# Designing a nanobody against adenosylmethionine decarboxylase

The target is adenosylmethionine decarboxylase from Gammaproteobacteria.

Target sequence: MSTRSSNRRHAALAGRHLLIECFGGHADLDAETLESLLRASAAAGGATVLSCHLHGFGAGRGVTGVALLAESHITVHTWPERGYAAFDVFMCGNCEARQAATIIEQAVPGATVDIHAVDRPRSGDRP

Starting nanobody, with both chains numbered sequentially: EVQLLESGGGLVQAGDSLRLSCAASGRTFSLLKMGWFRQAPGKEREFVAAIGPSGSKTYYADSVKGRFTISRDNAKNTVYLQMNSLKPEDTAIYYCAALSLLFKGKYYLASKYPYWGQGTQVTVSS

Folding the sequences together gives this model.
């Protein structure tokens, strides 16, 4: 039972990193809209935004950006020419990272969204 | 989609203030650019003010600049128009409007707005 107890303790303390693949309209959102999306996602996850920084590459060229959080970060990079946007949500284990991802998914109805979750640090794989 | 409902209109004297509210339905309100338009009897609907999704960027028609303030509360899904120093020329039906999520372009053109409220009457007597 100590192995189960150790894994439960590590899972409760581990950060959650969600890698979010969006195919569809997220790729066409402008920087101002993406900033609002990152801020809304952070709030839904229970995180505190320290600052947001986004850079638009020009008409039709996409956006890159980050929301710096007290609890880690949320990032975005879009490729309008591919209809693709990559988000990542990294939050401490006390946050609701999945709720942040839900906001991102629901922002563009009809988009195809795939989410891969990783705990950091990973329990049981290292000393 | 988005449903919009204005309130706060009424009859006031010149020089008075009014605050209009626009309650929005829909989960994506915080991502939408929002605007206020007005239409006086016998005239075309005209742009009054617009606000970006975060509330940090605002735009005003020259006729209201310095007197009207647009703001938003994304937690309450509400857009406001504070109207100070009202004039008889401000008499109109005021409409709240929203742009689509993917819109890019000219925010001051009414024809670009797919979502509209029913309007609220503001009457300013001298």
């Amino acid at each position: 039972m100590s192995t189960r107890s150790s894994n439960r303790r590590h899972a409760a303390l581990a950060g959650r990193h969600l890698l979010i693949e969006c195919f569809g309209g997220h790729a066409d959102l402008d920087a101002e809209t993406l900033e609002s999306l990152l801020r809304a996602s952070a709030a839904a996850g229970g995180a505190t935004v320290l600052s947001c920084h986004l850079h638009g590459f020009g008409a039709g060229r996409g956006v890159t950006g980050v929301a710096l959080l007290a609890e880690s970060h949320i990032t975005v990079h879009t490729w309008p020419e591919r209809g693709y946007a990559a988000f990542d949500v990294f939050m401490c284990g006390n946050c609701e990272a999945r709720q942040a991802a839900t906001i991102i998914e629901q922002a563009v109805p009809g988009a195809t969204v795939d989410i891969h979750a990783v705990d950091r640090p990973r329990s049981g794989d290292r000393p | 989609e988005v449903q919009l409902l204005e309130s706060g209109g009424g009859l006031v004297q010149a020089g008075d203030s009014l605050r209009l509210s626009c309650a929005a339905s829909g989960r994506t309100f915080s991502l939408l650019k929002m605007g206020w338009f007005r239409q006086a009897p016998g005239k075309e609907r005209e742009f009054v003010a617009a606000i970006g999704p975060s509330g940090s960027k605002t735009y005003y028609a020259d006729s209201v600049k310095g007197r009207f303030t647009i703001s938003r509360d994304n937690a309450k899904n509400t857009v406001y128009l504070q109207m100070n120093s009202l004039k008889p020329e401000d008499t109109a039906i005021y409409y709240c409007a929203a742009l689509s999520l993917l819109f890019k372009g000219k925010y001051y053109l009414a024809s670009k707005y797919p979502y509209w409220g029913q309007g609220t009457q503001v009457t300013v007597s001298s």

All structures and outcomes here are computed rather than measured, so real binding may differ.

## CDR2 and the helix around target E32

Trial 1. What does S to T at position 54 do to the starting binder?

Prediction: Predicted affinity is higher, and this design becomes the reference, the best so far and the basis for further replacements. S54 makes a backbone hydrogen bond to target S36, whereas T54 rests against target E35 and S36. Threonine's extra methyl group may fit this helix more snugly.

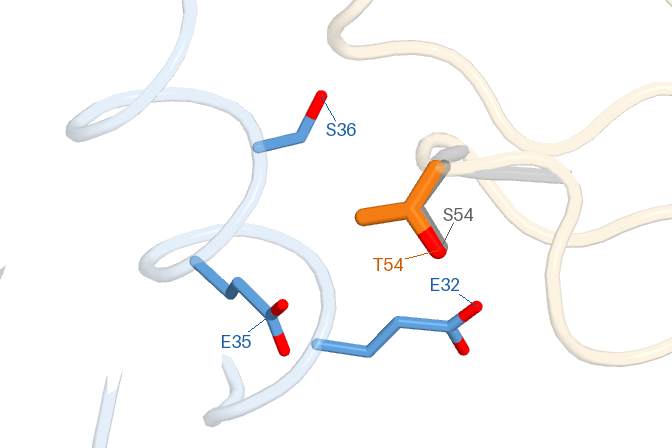
S to T at position 54 beside target E32, E35 and S36, with the old side chain gray, the new one orange and target residues blue. Only one of the repeated predictions is pictured each time, with dashes for its possible hydrogen bonds; a bond that most other predictions lack is treated as absent in the text.

Trial 2. How does P to Y at position 53 fare?

Prediction: Predicted affinity is much lower. Binder P53 lies against target E32 and S36, but with tyrosine the binder cannot be placed reliably. The large aromatic ring may not fit so near the helix.

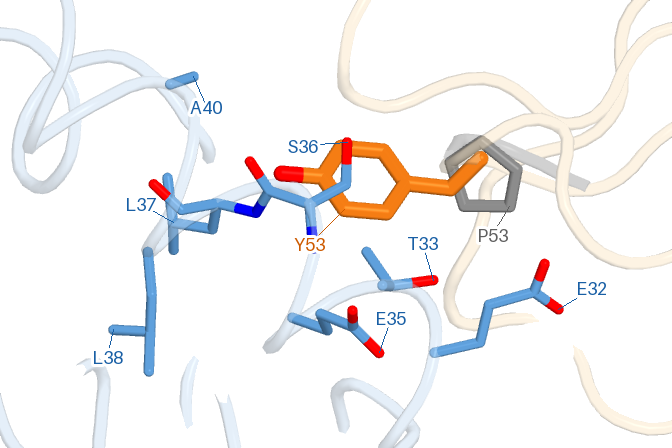
P to Y at position 53, overlaid on the earlier pose, near target E32, T33 and S36.

Trial 3. What follows from G to A at position 52?

Prediction: The variant has much lower predicted affinity. Binder G52 only grazes target E32, and alanine leaves the binding arrangement uncertain. The loop may need glycine's small size or backbone freedom.

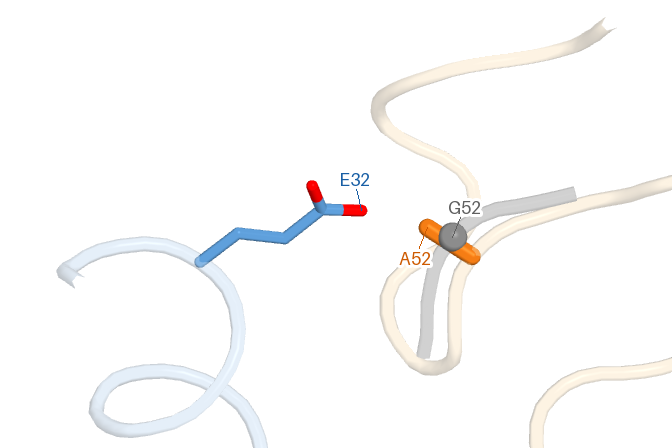
G to A at position 52 beside target E32.

Trial 4. What about S to R at position 56?

Prediction: Predicted affinity is much higher, and R56 joins the reference. Serine hardly reaches target E32, while the long, positive arginine forms a salt bridge with target E35. Binder T54 also gains a backbone hydrogen bond to target E32, suggesting that the charge pair helps seat the loop.

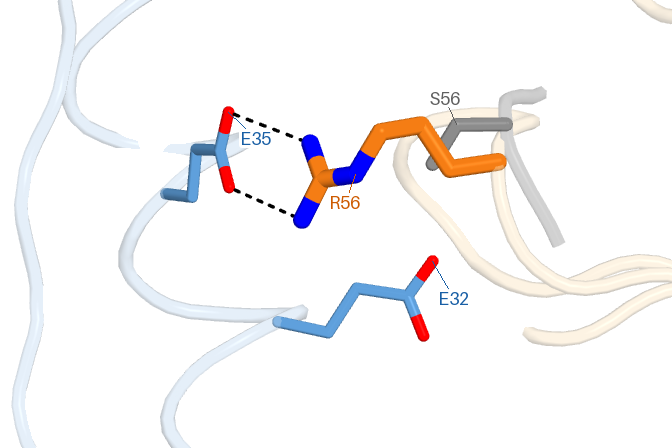
S to R at position 56 with target E32 and E35.

Trial 5. How do L to P at position 31, P to G at position 53 and K to R at position 57 act together?

Prediction: They give much lower predicted affinity. In the reference, binder L31 nestles among target T33, S36, L37 and A107, P53 meets target E32 and T33, and K57 skims target E32. The variant has no dependable placement. Lost packing is a plausible cause, but no single replacement can be blamed.

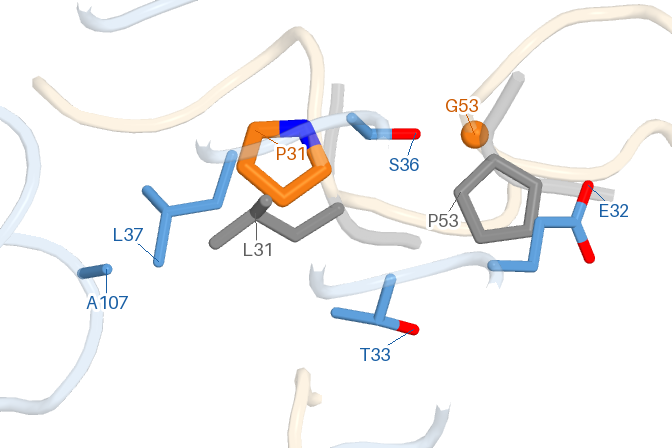
L to P at position 31 and P to G at position 53, with target E32, T33, S36, L37 and A107.

Trial 6. What happens with P to R at position 53?

Prediction: Predicted affinity comes out much lower. Arginine trades proline's packing against target E32 and T33 for a hydrogen bond to T33. CDR1 gains contacts with target A40, Q99 and Q106, but binder L31 leaves target A107, and binder S30 and T54 lose their backbone hydrogen bonds. Accommodating arginine seems to unsettle both loops.

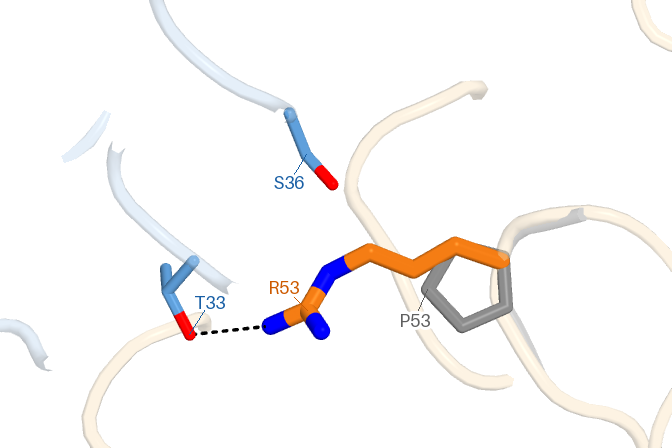
P to R at position 53 near target T33 and S36, with the old binder overlaid on the new pose.

## CDR3 and CDR2 along target G25 to S36

Trial 7. Does S to T at position 100 change anything?

Prediction: Predicted affinity is lower, so the reference keeps serine. Neither residue at this CDR3 position touches the target consistently, and the contacts do not explain the result.

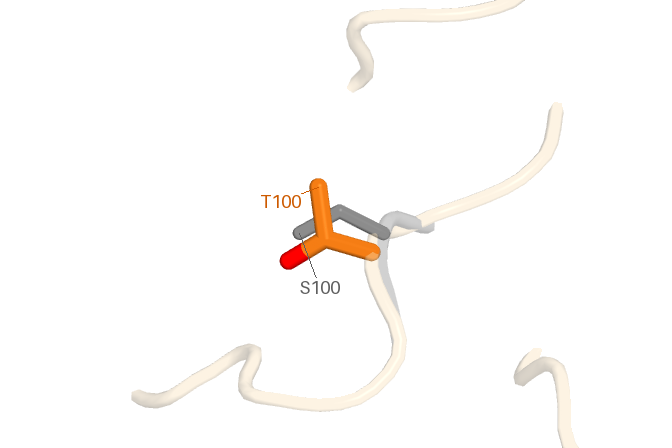
S to T at position 100, with no target residue near enough to draw.

Trial 8. How does T to N at position 54 compare with the reference?

Prediction: Its predicted affinity is much lower. Binder T54 hydrogen bonds to target E32 through both backbone and side chain, and lies against E32, E35 and S36. Asparagine offers only a backbone hydrogen bond to target S36, while binder P53 and L102 shift partners. Threonine's compact pairing of hydroxyl and methyl appears to matter more than polarity alone.

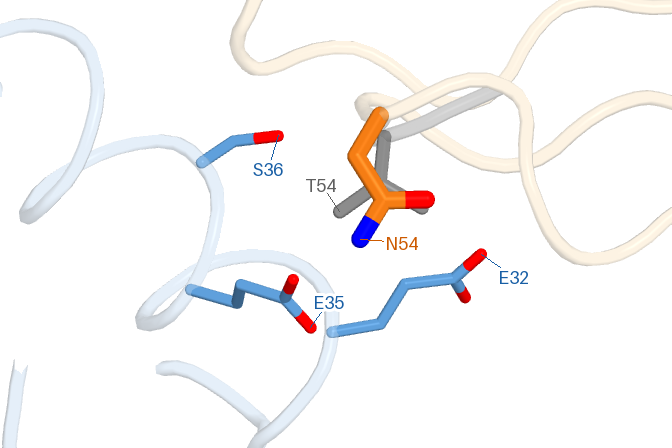
T to N at position 54 with target E32, E35 and S36.

Trial 9. What is the effect of G to L at position 52?

Prediction: Much lower predicted affinity results. Leucine presses against target E32, which glycine only brushes, but the binder shifts. Although CDR3 gains contacts, binder S30 and L31 lose their hold on target S36, and P53 loses target E32. Together with the alanine result, this suggests there is little room for a side chain.

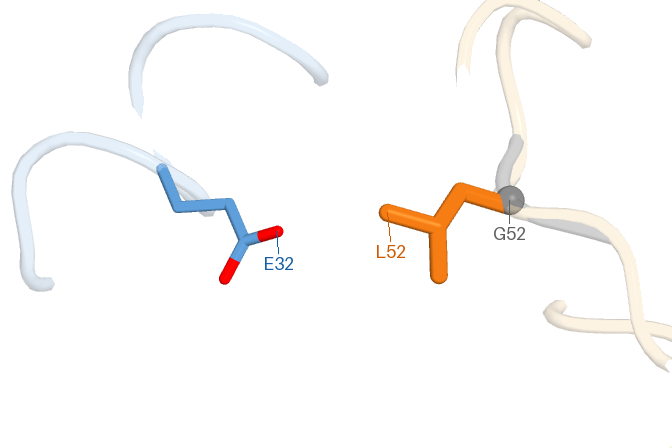
G to L at position 52 near target E32, with the old binder overlaid on the new pose.

Trial 10. What does L to I at position 102 do?

Prediction: Predicted affinity is essentially unchanged, and the reference keeps leucine. Both residues lie against target D28, and isoleucine also reaches target G25. Either hydrophobic shape seems to serve.

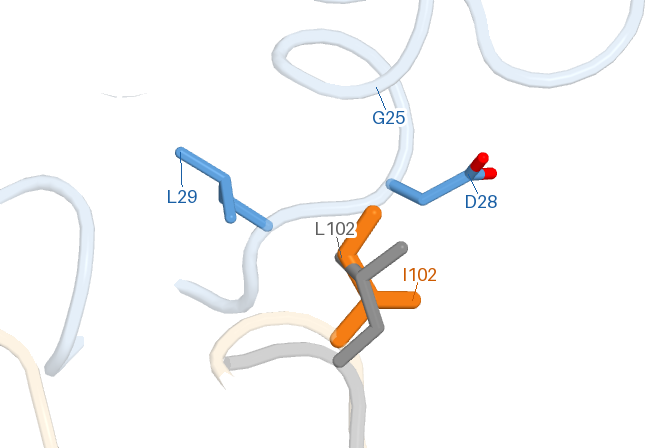
L to I at position 102 with target G25, D28 and L29.

## The three loops across the target's helices

Trial 11. What comes of combining S to Q at position 30, L to G at position 31 and R to N at position 56?

Prediction: Predicted affinity is much lower. Binder Q30 meets target A40 in place of serine's backbone hydrogen bond to target S36. Glycine gives up nearly all of L31's packing, N56 lacks the salt bridge to target E35, and CDR3 contacts rearrange. Each loss could contribute, but their shares cannot be separated.

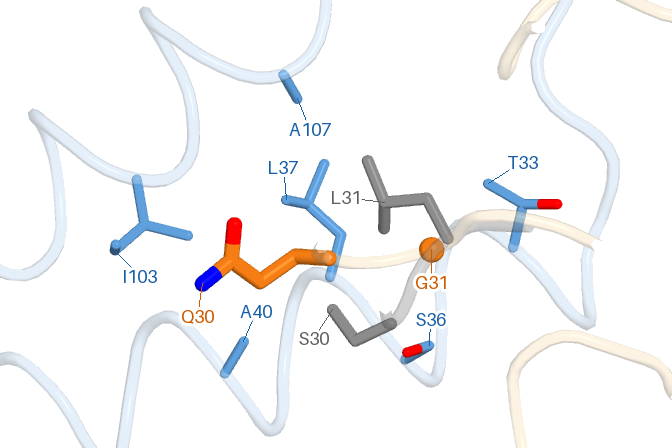
L to G at position 31 and S to Q at position 30, near target T33, S36, L37, A40 and A107.

Trial 12. What comes of L to H at position 32, S to T at position 100 and L to P at position 101?

Prediction: Predicted affinity is much higher, and all three enter the reference. Binder positions 32 and 100 make no lasting target contact before or after. L101 sits against target L29 and V108, whereas P101 only skims target L29, T33 and A107. The gains lie elsewhere: binder R27 hydrogen bonds to target Q99, T28 meets target Q106, and L102 reaches target G25. The loops may settle into a better shape, though this trial cannot credit any one replacement, and T100 alone lowers predicted affinity in trial 7.

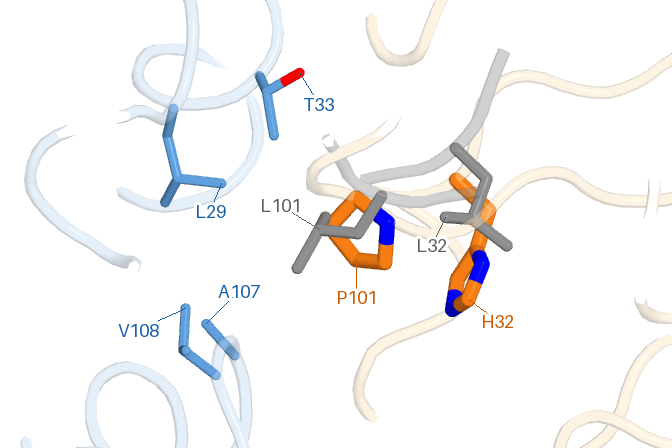
L to P at position 101 and L to H at position 32, with target L29, T33, A107 and V108.

Trial 13. How does P to L at position 53 fare?

Prediction: Predicted affinity stays about level, and proline remains in the reference. Leucine preserves the packing against target E32 and T33, which may be why it is tolerated where tyrosine and arginine are not. Yet binder positions 30 and 53 lose backbone hydrogen bonds to target S36, and binder K33 loses its bonds to target D30 and T33. The contacts leave unclear why this costs so little.

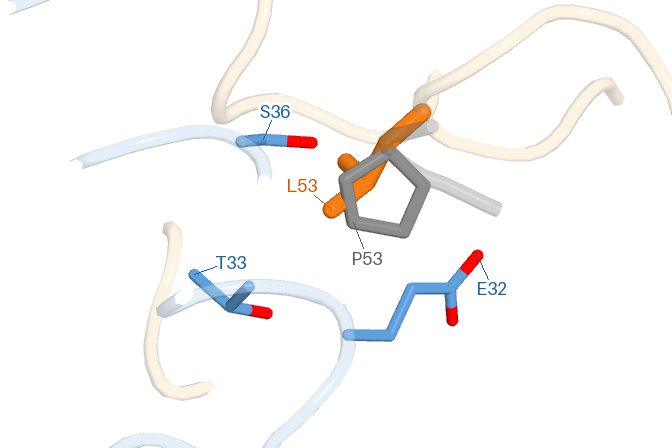
P to L at position 53 with target E32, T33 and S36.

Trial 14. What about T to I at position 28, L to I at position 31 and P to Q at position 53?

Prediction: This combination has lower predicted affinity. Binder I28 extends threonine's contact with target Q106 to I103 and A107, and Q53 adds hydrogen bonds to target E32 and T33. However, I31 lacks leucine's contact with target T33, binder K33 loses its hydrogen bond there, and binder R27 loses target Q99 and I103. These losses may outweigh the gains, with no one replacement clearly responsible.

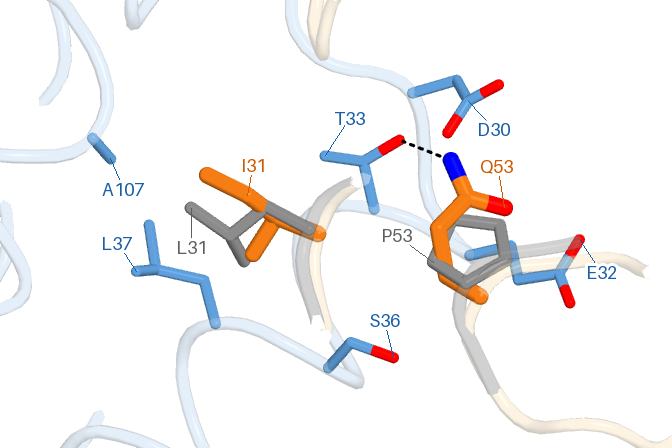
L to I at position 31 and P to Q at position 53, near target E32, T33, S36, L37 and A107.

Trial 15. What happens with P to L at position 101?

Prediction: Predicted affinity is much lower, so proline stays. Leucine rests against target A107, which proline only grazes, but binder L102 loses target D28. Because binder H32 and T100 remain, this isolates proline as important in this setting. Its rigid ring may hold CDR3 so that L102 meets the target well.

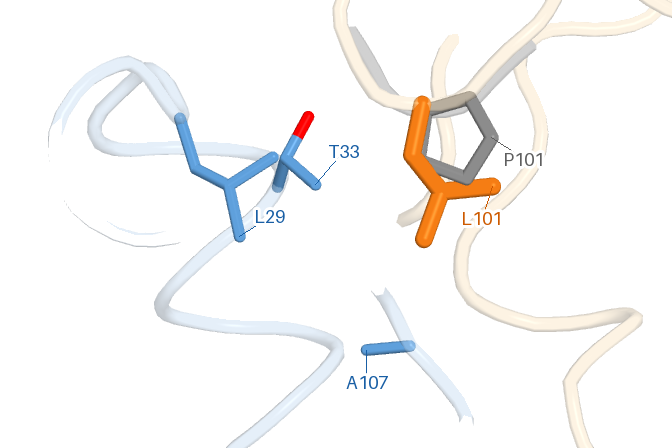
P to L at position 101 with target L29, T33 and A107.

## The whole interface

The best design comes from trial 12, with much higher predicted affinity than the start. It carries the replacements H32, T54, R56, T100 and P101.

Final sequence: EVQLLESGGGLVQAGDSLRLSCAASGRTFSLHKMGWFRQAPGKEREFVAAIGPTGRKTYYADSVKGRFTISRDNAKNTVYLQMNSLKPEDTAIYYCAALTPLFKGKYYLASKYPYWGQGTQVTVSS

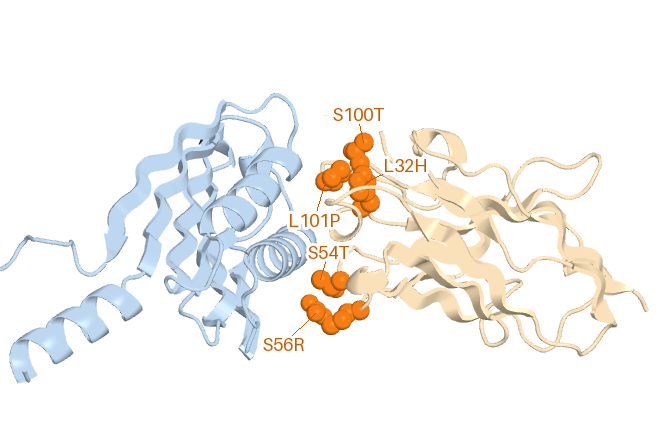
The final complex, with the target pale blue, the binder pale orange and side chains that differ from the start as orange spheres.

The predictions favor a binder that fits closely along the helix bearing target E32 to L37 and pairs with nearby negative charges. In CDR2, that means threonine at 54 bonding to target E32, arginine at 56 facing target E35, and proline at 53, where leucine is tolerated. In CDR1, hydrophobic L31 spans target L37 and A107, positive K33 pairs with target D30, and R27, T28 and S30 meet target Q99, Q106 and S36, though none is tested alone. CDR3 favors proline at 101 alongside H32 and T100, and leucine or isoleucine at 102, while K104 bonds to the backbone of target D28.

The predictions disfavor alanine or leucine in place of binder G52, tyrosine or arginine at 53, and asparagine at 54. More broadly, they favor keeping the loops seated over adding a local contact that displaces its neighbors.